# Mutating a nanobody against Replication factor A protein 3

The target is Replication factor A protein 3 from Agaricomycetes, the small subunit of a complex that binds single-stranded DNA.

Target sequence: MSDNLSTRVNSHRLPNFIGRVVRLVGKTLKIEGKIATLEASDQGQVKVVLPEGQSLKGTFNEILGRVIDDTTIELMVGIDLGSNLDMQLVDDMVELTFKRRFKNMFS

Starting nanobody: QVQLQESGGGLVQAGGSLRLSCAASGSISSNNSMGWYRQAPGKQREFVAISFPEIYNVAGSVKGRFTISRDNAKNTVYLQMNSLEPEDTAVYYCNVLHGLKEYWGQGTQVTVSA

Co-folded model of the target and the binder:
Amino acid sequence: MSDNLSTRVNSHRLPNFIGRVVRLVGKTLKIEGKIATLEASDQGQVKVVLPEGQSLKGTFNEILGRVIDDTTIELMVGIDLGSNLDMQLVDDMVELTFKRRFKNMFS
Amino acid sequence: QVQLQESGGGLVQAGGSLRLSCAASGSISSNNSMGWYRQAPGKQREFVAISFPEIYNVAGSVKGRFTISRDNAKNTVYLQMNSLEPEDTAVYYCNVLHGLKEYWGQGTQVTVSA
């Protein structure tokens, strides 16, 4: 990876990371050509642009990729997380991470 | 192997314009994102603009002043910077995401005098 640690995000935080590489967990809702539509842990929809010849195999996937607009990530790596995942727990963990980052920025 | 060549930086008065170019050479496709980032002294590198086929986006702080464009035949991305302000002074870096890797240019200095 480049010069920064990848931040775990949910859908509503994507606009704050345009141009950055992030990690996002989502449930794949559909794949149409090069675009996968995922439901993120906060229930928002995210489009994931797939490189030629790649697809997301799992029901739940972790996406490592670059944010290219408010709702779109360019895929680098997809990790299959299986078919049974507690998305509320995932979202709680994402938000806890942002509480730590926010606290550090004030201290 | 991908190499990036930036050009177009320099010294300009506030209110002026500059156009940065970044030519990518080597094995890349038009389906890659290419973008611009900048770093002022004592600050973290920040996003400026990104292009992806059919999608162009710029940071909020430069919206309406900076425009990104791309010539896919030349694998070259451009940053048109208008209405420049002293706060835009920074080293500007080109970035390409290709083959699951990030490639960075050496940077070009933009200095905006009051």

The site lies mostly on strands. Target Arg66 and Glu74 offer charged groups, while Ile18, Val49, Ile68 and Met76 supply hydrophobic surface. The nanobody meets them with its three binding loops (CDRs) and framework residues Tyr37 and Phe47. Numbering is sequential along each chain and follows no antibody scheme.

All structures and binding effects here are computed, not measured. Each mutant is built on and compared with the current lead, initially the starting nanobody.

## S33M+F52Y+E102T

Binder Ser33 in CDR1 hydrogen-bonds to target Arg66 and Glu74, Phe52 in CDR2 rests against target Val49, Ile68 and Glu74, and Glu102 in CDR3 forms a salt bridge with Arg66. What follows from making them methionine, tyrosine and threonine?

Prediction: A loss, with no reliable pose. Removing the serine hydroxyl and the glutamate charge may weaken the hold on Arg66, though no single mutation can be blamed.

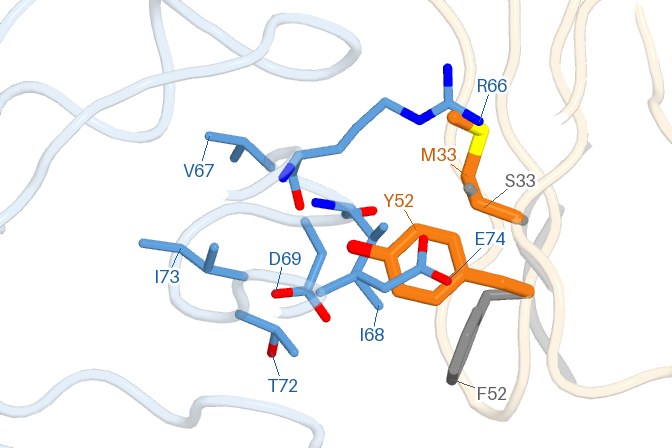
F52Y and S33M overlaid on the lead's pose near target Arg66, Ile68 and Glu74, with old side chains gray, new ones orange and target residues blue. Each close-up shows one of several predicted models, with close polar atoms joined by dashes; only those that persist from model to model count as bonds in the text.

## I50Y

Binder Ile50 in CDR2 lies against target Arg66 and Ile68. How does tyrosine fare here?

Prediction: The predicted loss is large, and the nanobody's placement becomes uncertain. A bulky ring with a polar tip probably fits poorly in the space isoleucine fills.

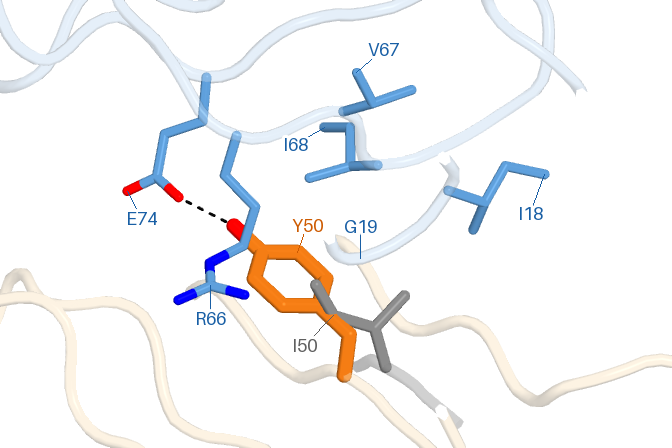
I50Y beside target Arg66 and Ile68.

## V96Q

Binder Val96 in CDR3 only grazes target Arg66. What does glutamine do in its place?

Prediction: It brings a loss and leaves no dependable pose. So faint a contact explains little, but valine may help shape the base of CDR3.

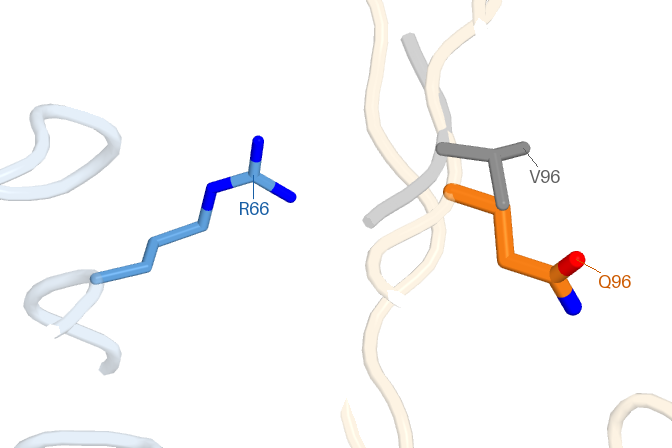
V96Q with target Arg66.

## L100A

Binder Leu100 in CDR3 leans on target Met76. What happens when it is shortened to alanine?

Prediction: A large gain makes this mutant the current lead. Ala100 still touches Met76, so the smaller side chain may keep the useful hydrophobic contact while letting the loop settle with less crowding.

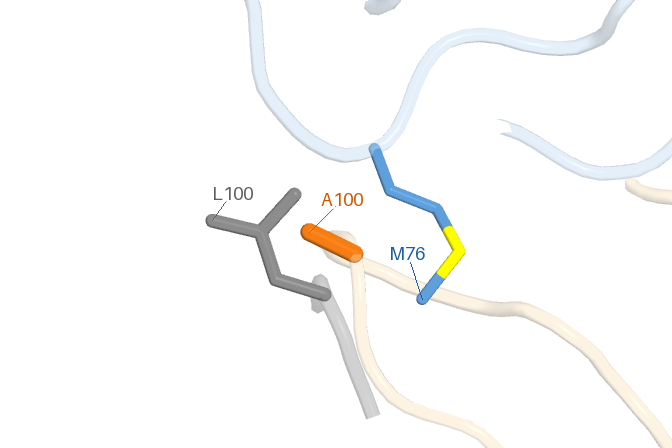
L100A beside target Met76.

## S33F+V96L+E102Y

Binder Ser33 hydrogen-bonds to target Arg66 and Glu74, while binder Val96 brushes that arginine and Glu102 pairs with its charge. How do phenylalanine, leucine and tyrosine compare?

Prediction: Together they cause a large loss, and no clear pose emerges. Polar partners of Arg66 are again removed, a plausible cause, although the added bulk could matter too.

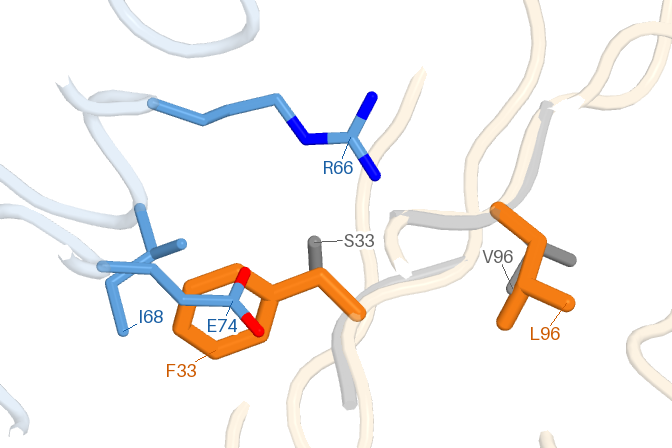
S33F and V96L overlaid on the lead's pose near target Arg66, Ile68 and Glu74.

## N95E

Binder Asn95 in CDR3 hydrogen-bonds to target Arg66. What is the effect of a negatively charged glutamate?

Prediction: The result is a loss, even though Glu95 forms a salt bridge with Arg66. The arginine already pairs with binder Glu102, and another charge may not repay the cost of shedding its surrounding water.

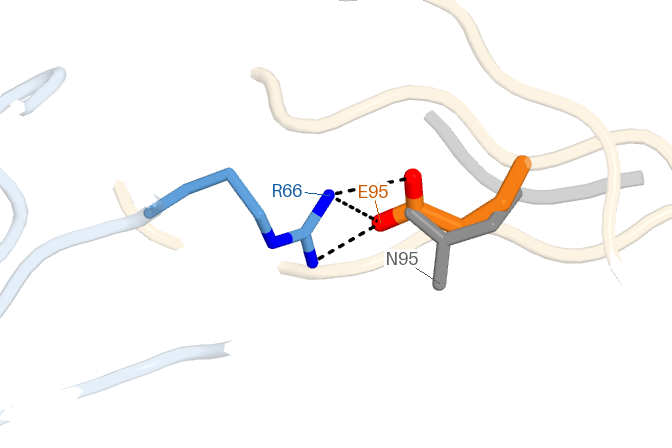
N95E with target Arg66.

## E54D+Y56K+N57S

In the binder's CDR2, Glu54 and Tyr56 make no lasting target contact. Asn57 touches target Ile18 and hydrogen-bonds to the backbone of target Ile68. What comes of aspartate, lysine and serine at these positions?

Prediction: A gain, and all three mutations join L100A in the current lead. Ser57 keeps the backbone bond without the Ile18 contact, and binder Ile55 now reaches target Thr72. The loop may sit more comfortably, but the credit cannot be divided.

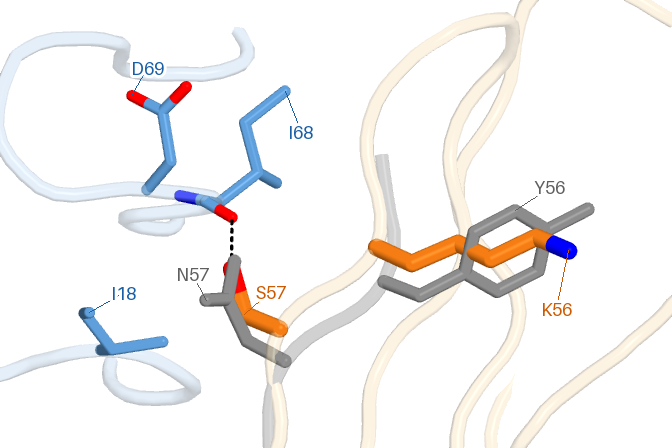
N57S and Y56K with target Ile18, Ile68 and Asp69.

## L97K

Binder Leu97 in CDR3 nestles against target Arg66, Glu74 and Met76. How does lysine behave among these neighbours?

Prediction: A large loss follows, with the pose unresolved. Lysine might have paired with Glu74, but it likely sacrifices hydrophobic packing and puts positive charge beside Arg66.

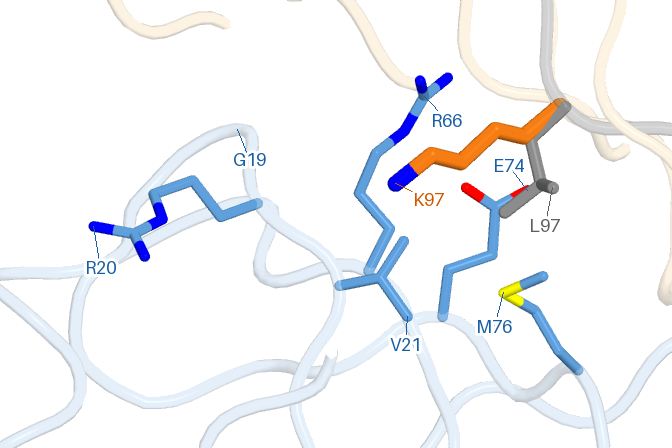
L97K overlaid on the lead's pose near target Arg66, Glu74 and Met76.

## I50Q

Binder Ile50 offers a nonpolar surface to target Arg66 and Ile68. What changes with polar glutamine?

Prediction: This mutant suffers a large loss. Gln50 touches Ile68 and hydrogen-bonds to the backbone of target Val67, but the pose shifts. Binder Ser33 loses a hydrogen bond to Arg66, and binder Ile55 leaves target Thr72. As with tyrosine, isoleucine's compact hydrophobic shape seems hard to replace.

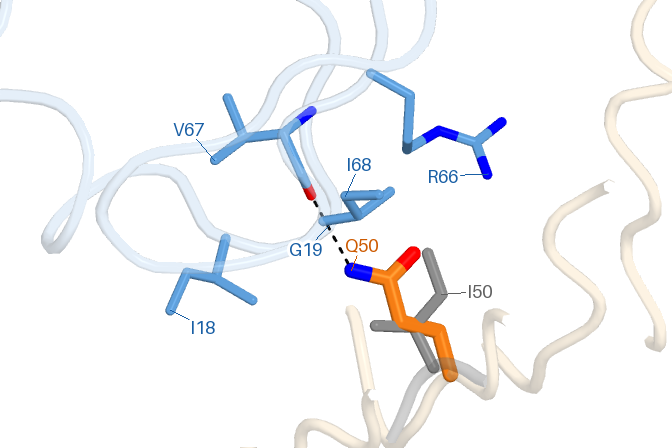
I50Q beside target Arg66, Val67 and Ile68.

## N95E with the altered CDR2

Binder Asn95 still hydrogen-bonds to target Arg66. What does glutamate do now that the current lead carries E54D+Y56K+N57S?

Prediction: This time the loss is large. The salt bridge to Arg66 forms again, suggesting that in both backgrounds a short, neutral amide fits better than a longer, charged side chain.

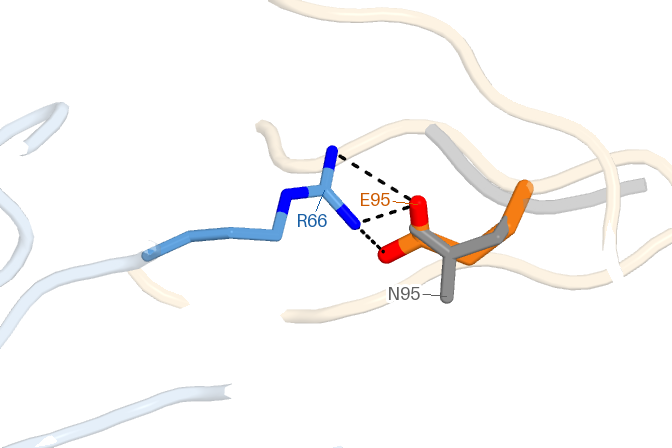
N95E beside target Arg66.

## A100L

Binder Ala100 contacts target Met76. How does the current lead respond to having leucine back?

Prediction: The reversal gives a loss. Leu100 also contacts Met76, so the contacts alone do not explain the difference, but both directions of the swap favor alanine.

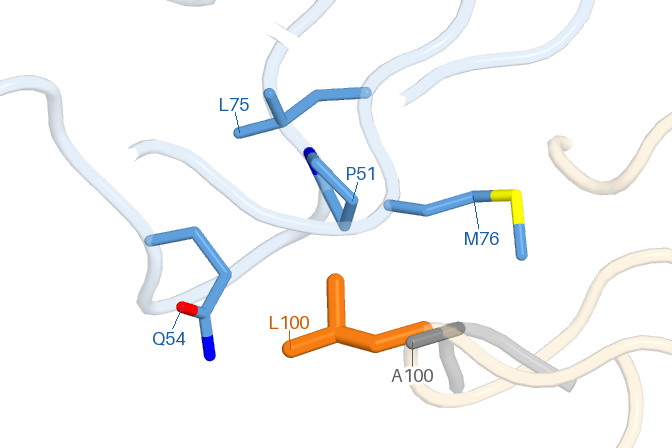
A100L with target Pro51, Gln54, Leu75 and Met76.

## N31Y+N32V+L97A

In the binder's CDR1, Asn31 skims target Lys34, Val49 and Glu74, and Asn32 just reaches Glu74. Binder Leu97 sits against target Arg66, Glu74 and Met76. What results from tyrosine, valine and alanine, respectively?

Prediction: A large loss. Tyr31 settles against Lys34 and Val49, Val32 makes no steady contact, and Ala97 retains only Arg66. The backbone of binder Gly99 gains a hydrogen bond to Arg66, but binder Ser33 and Asn95 each lose one to it, and Ser33 loses its backbone bond to Glu74. Shrinking Leu97 may unsettle this network, although the CDR1 mutations could also be responsible.

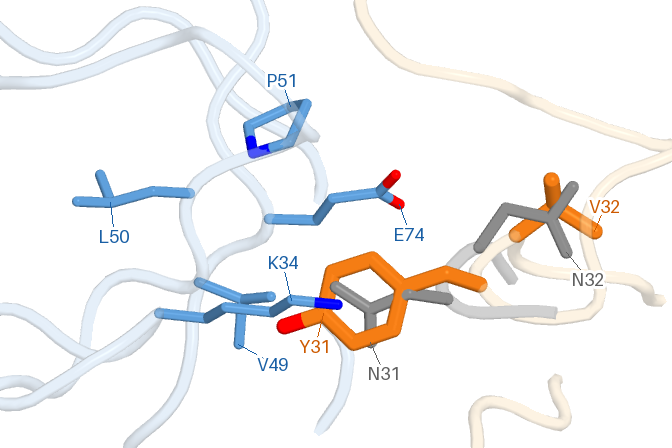
N31Y and N32V with target Lys34, Val49 and Glu74.

## N31D+F52M+S57D

Binder Asn31 lightly touches target Lys34, Val49 and Glu74. In CDR2, Phe52 covers target Val49, Ile68 and Glu74, and Ser57 bonds to the Ile68 backbone. What if Phe52 becomes methionine and the other two become aspartate?

Prediction: The combination produces a large loss and no trustworthy pose. Losing the aromatic ring may cost packing, and the new acids may repel target Glu74 and Asp69, but these effects cannot be separated.

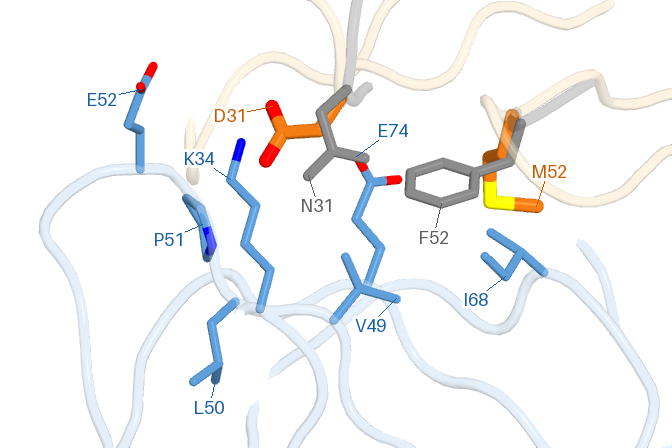
F52M and N31D overlaid on the lead's pose near target Lys34, Val49, Ile68 and Glu74.

## P53M

Binder Pro53 in CDR2 has no persistent contact with the target. What does a long, flexible methionine do here?

Prediction: It yields a gain and is carried into the current lead. Met53 lies against target Lys34 and Val49, and binder Asn31 gains a hydrogen bond to Lys34. Methionine probably extends the hydrophobic interface over the valine and the lysine's carbon chain, though freeing the backbone from proline may also help.

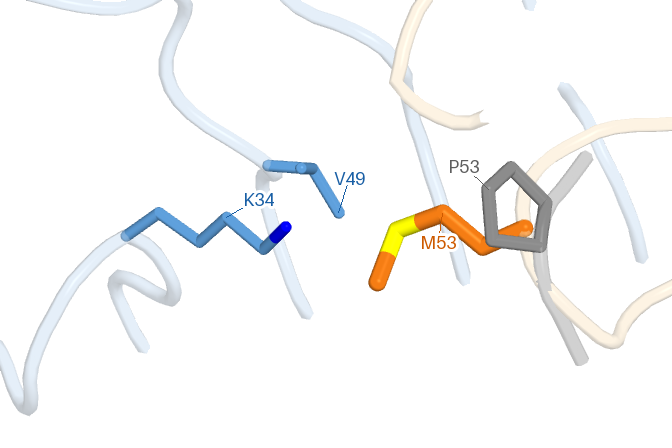
P53M beside target Lys34 and Val49.

## M53P+S57T+A100G

Binder Met53 contacts target Lys34 and Val49, Ser57 bonds to the backbone of target Ile68, and Ala100 touches target Met76. Where do proline, threonine and glycine leave the design?

Prediction: They add up to a loss. Thr57 keeps the bond and reaches target Ile18, but Pro53 has no steady contact and Gly100 scarcely meets Met76. Binder Asn31 loses its bond to Lys34, and binder Ser33 its backbone bond to target Arg66. Reduced packing is a likely cause, and threonine's own effect is unknown.

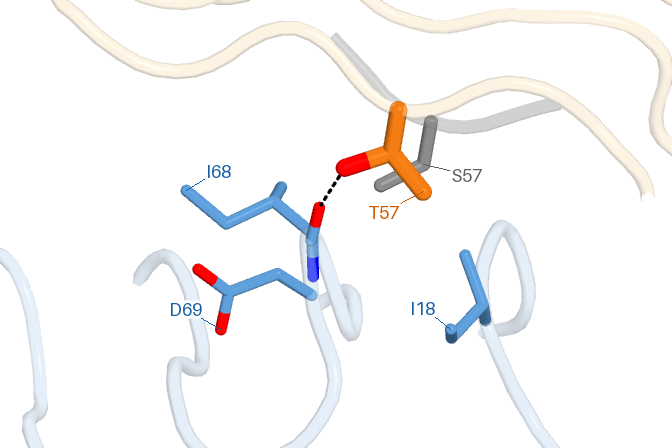
S57T with target Ile18, Ile68 and Asp69.

## S57Y

Binder Ser57 hydrogen-bonds to the backbone of target Ile68. How does tyrosine, with its hydroxyl on a ring, compare?

Prediction: The exchange ends in a loss. Tyr57 rests against target Ile18 and Asp69 but lacks the backbone bond, probably because its hydroxyl sits too far out.

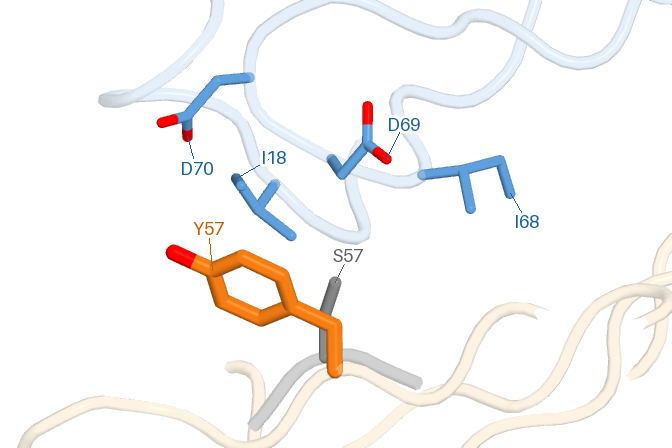
S57Y beside target Ile18, Ile68 and Asp69.

## L97F

Binder Leu97 fits among target Arg66, Glu74 and Met76. What happens with the larger, still hydrophobic phenylalanine?

Prediction: A loss is expected. Phe97 touches the same residues, but binder Ser33 loses its backbone bond to Arg66. The rigid ring may nudge the neighbouring polar groups out of alignment.

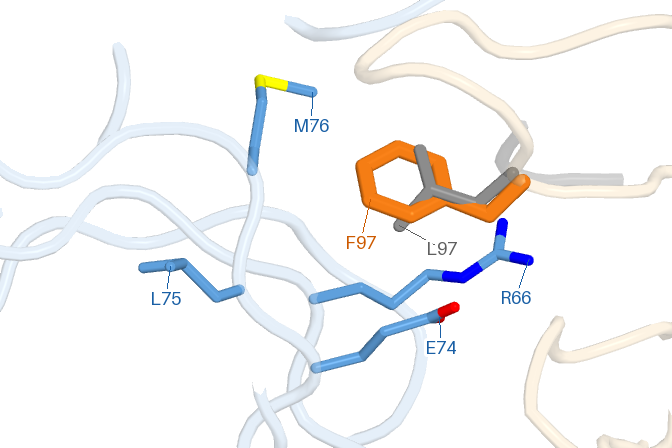
L97F with target Arg66, Glu74 and Met76.

## What this target wants from a binder

The best design overall carries P53M+E54D+Y56K+N57S+L100A, a large predicted gain over the start with a confidently modelled interface.

Final nanobody: QVQLQESGGGLVQAGGSLRLSCAASGSISSNNSMGWYRQAPGKQREFVAISFMDIKSVAGSVKGRFTISRDNAKNTVYLQMNSLEPEDTAVYYCNVLHGAKEYWGQGTQVTVSA

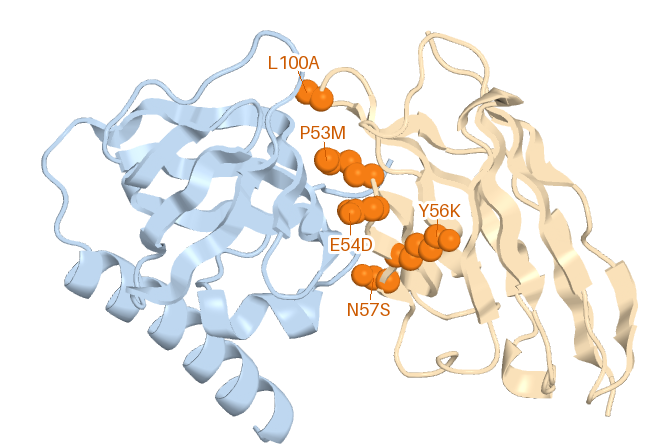
The final complex, with the target pale blue, the binder pale orange and side chains that differ from the start as orange spheres.

The predictions favor preserving the polar network around target Arg66: hydrogen bonds from binder Ser33, Tyr37 and Asn95, and a salt bridge from Glu102. Around it they favor closely fitting aliphatic side chains, namely binder Ile50 and Leu97. Binder Phe52 and Phe47 cover nearby hydrophobic surface, though Phe52 is mutated only in combinations and Phe47 is untested.

Farther out, the predictions favor a small alanine at binder position 100 against target Met76, methionine at 53 against target Lys34 and Val49, and a short polar residue at 57 that bonds to the backbone of target Ile68.

They disfavor tyrosine or glutamine at binder position 50, lysine or phenylalanine at 97, glutamate at 95 and tyrosine at 57. A new hydrogen bond or salt bridge does not guarantee a predicted gain, especially when it alters the arrangement around target Arg66.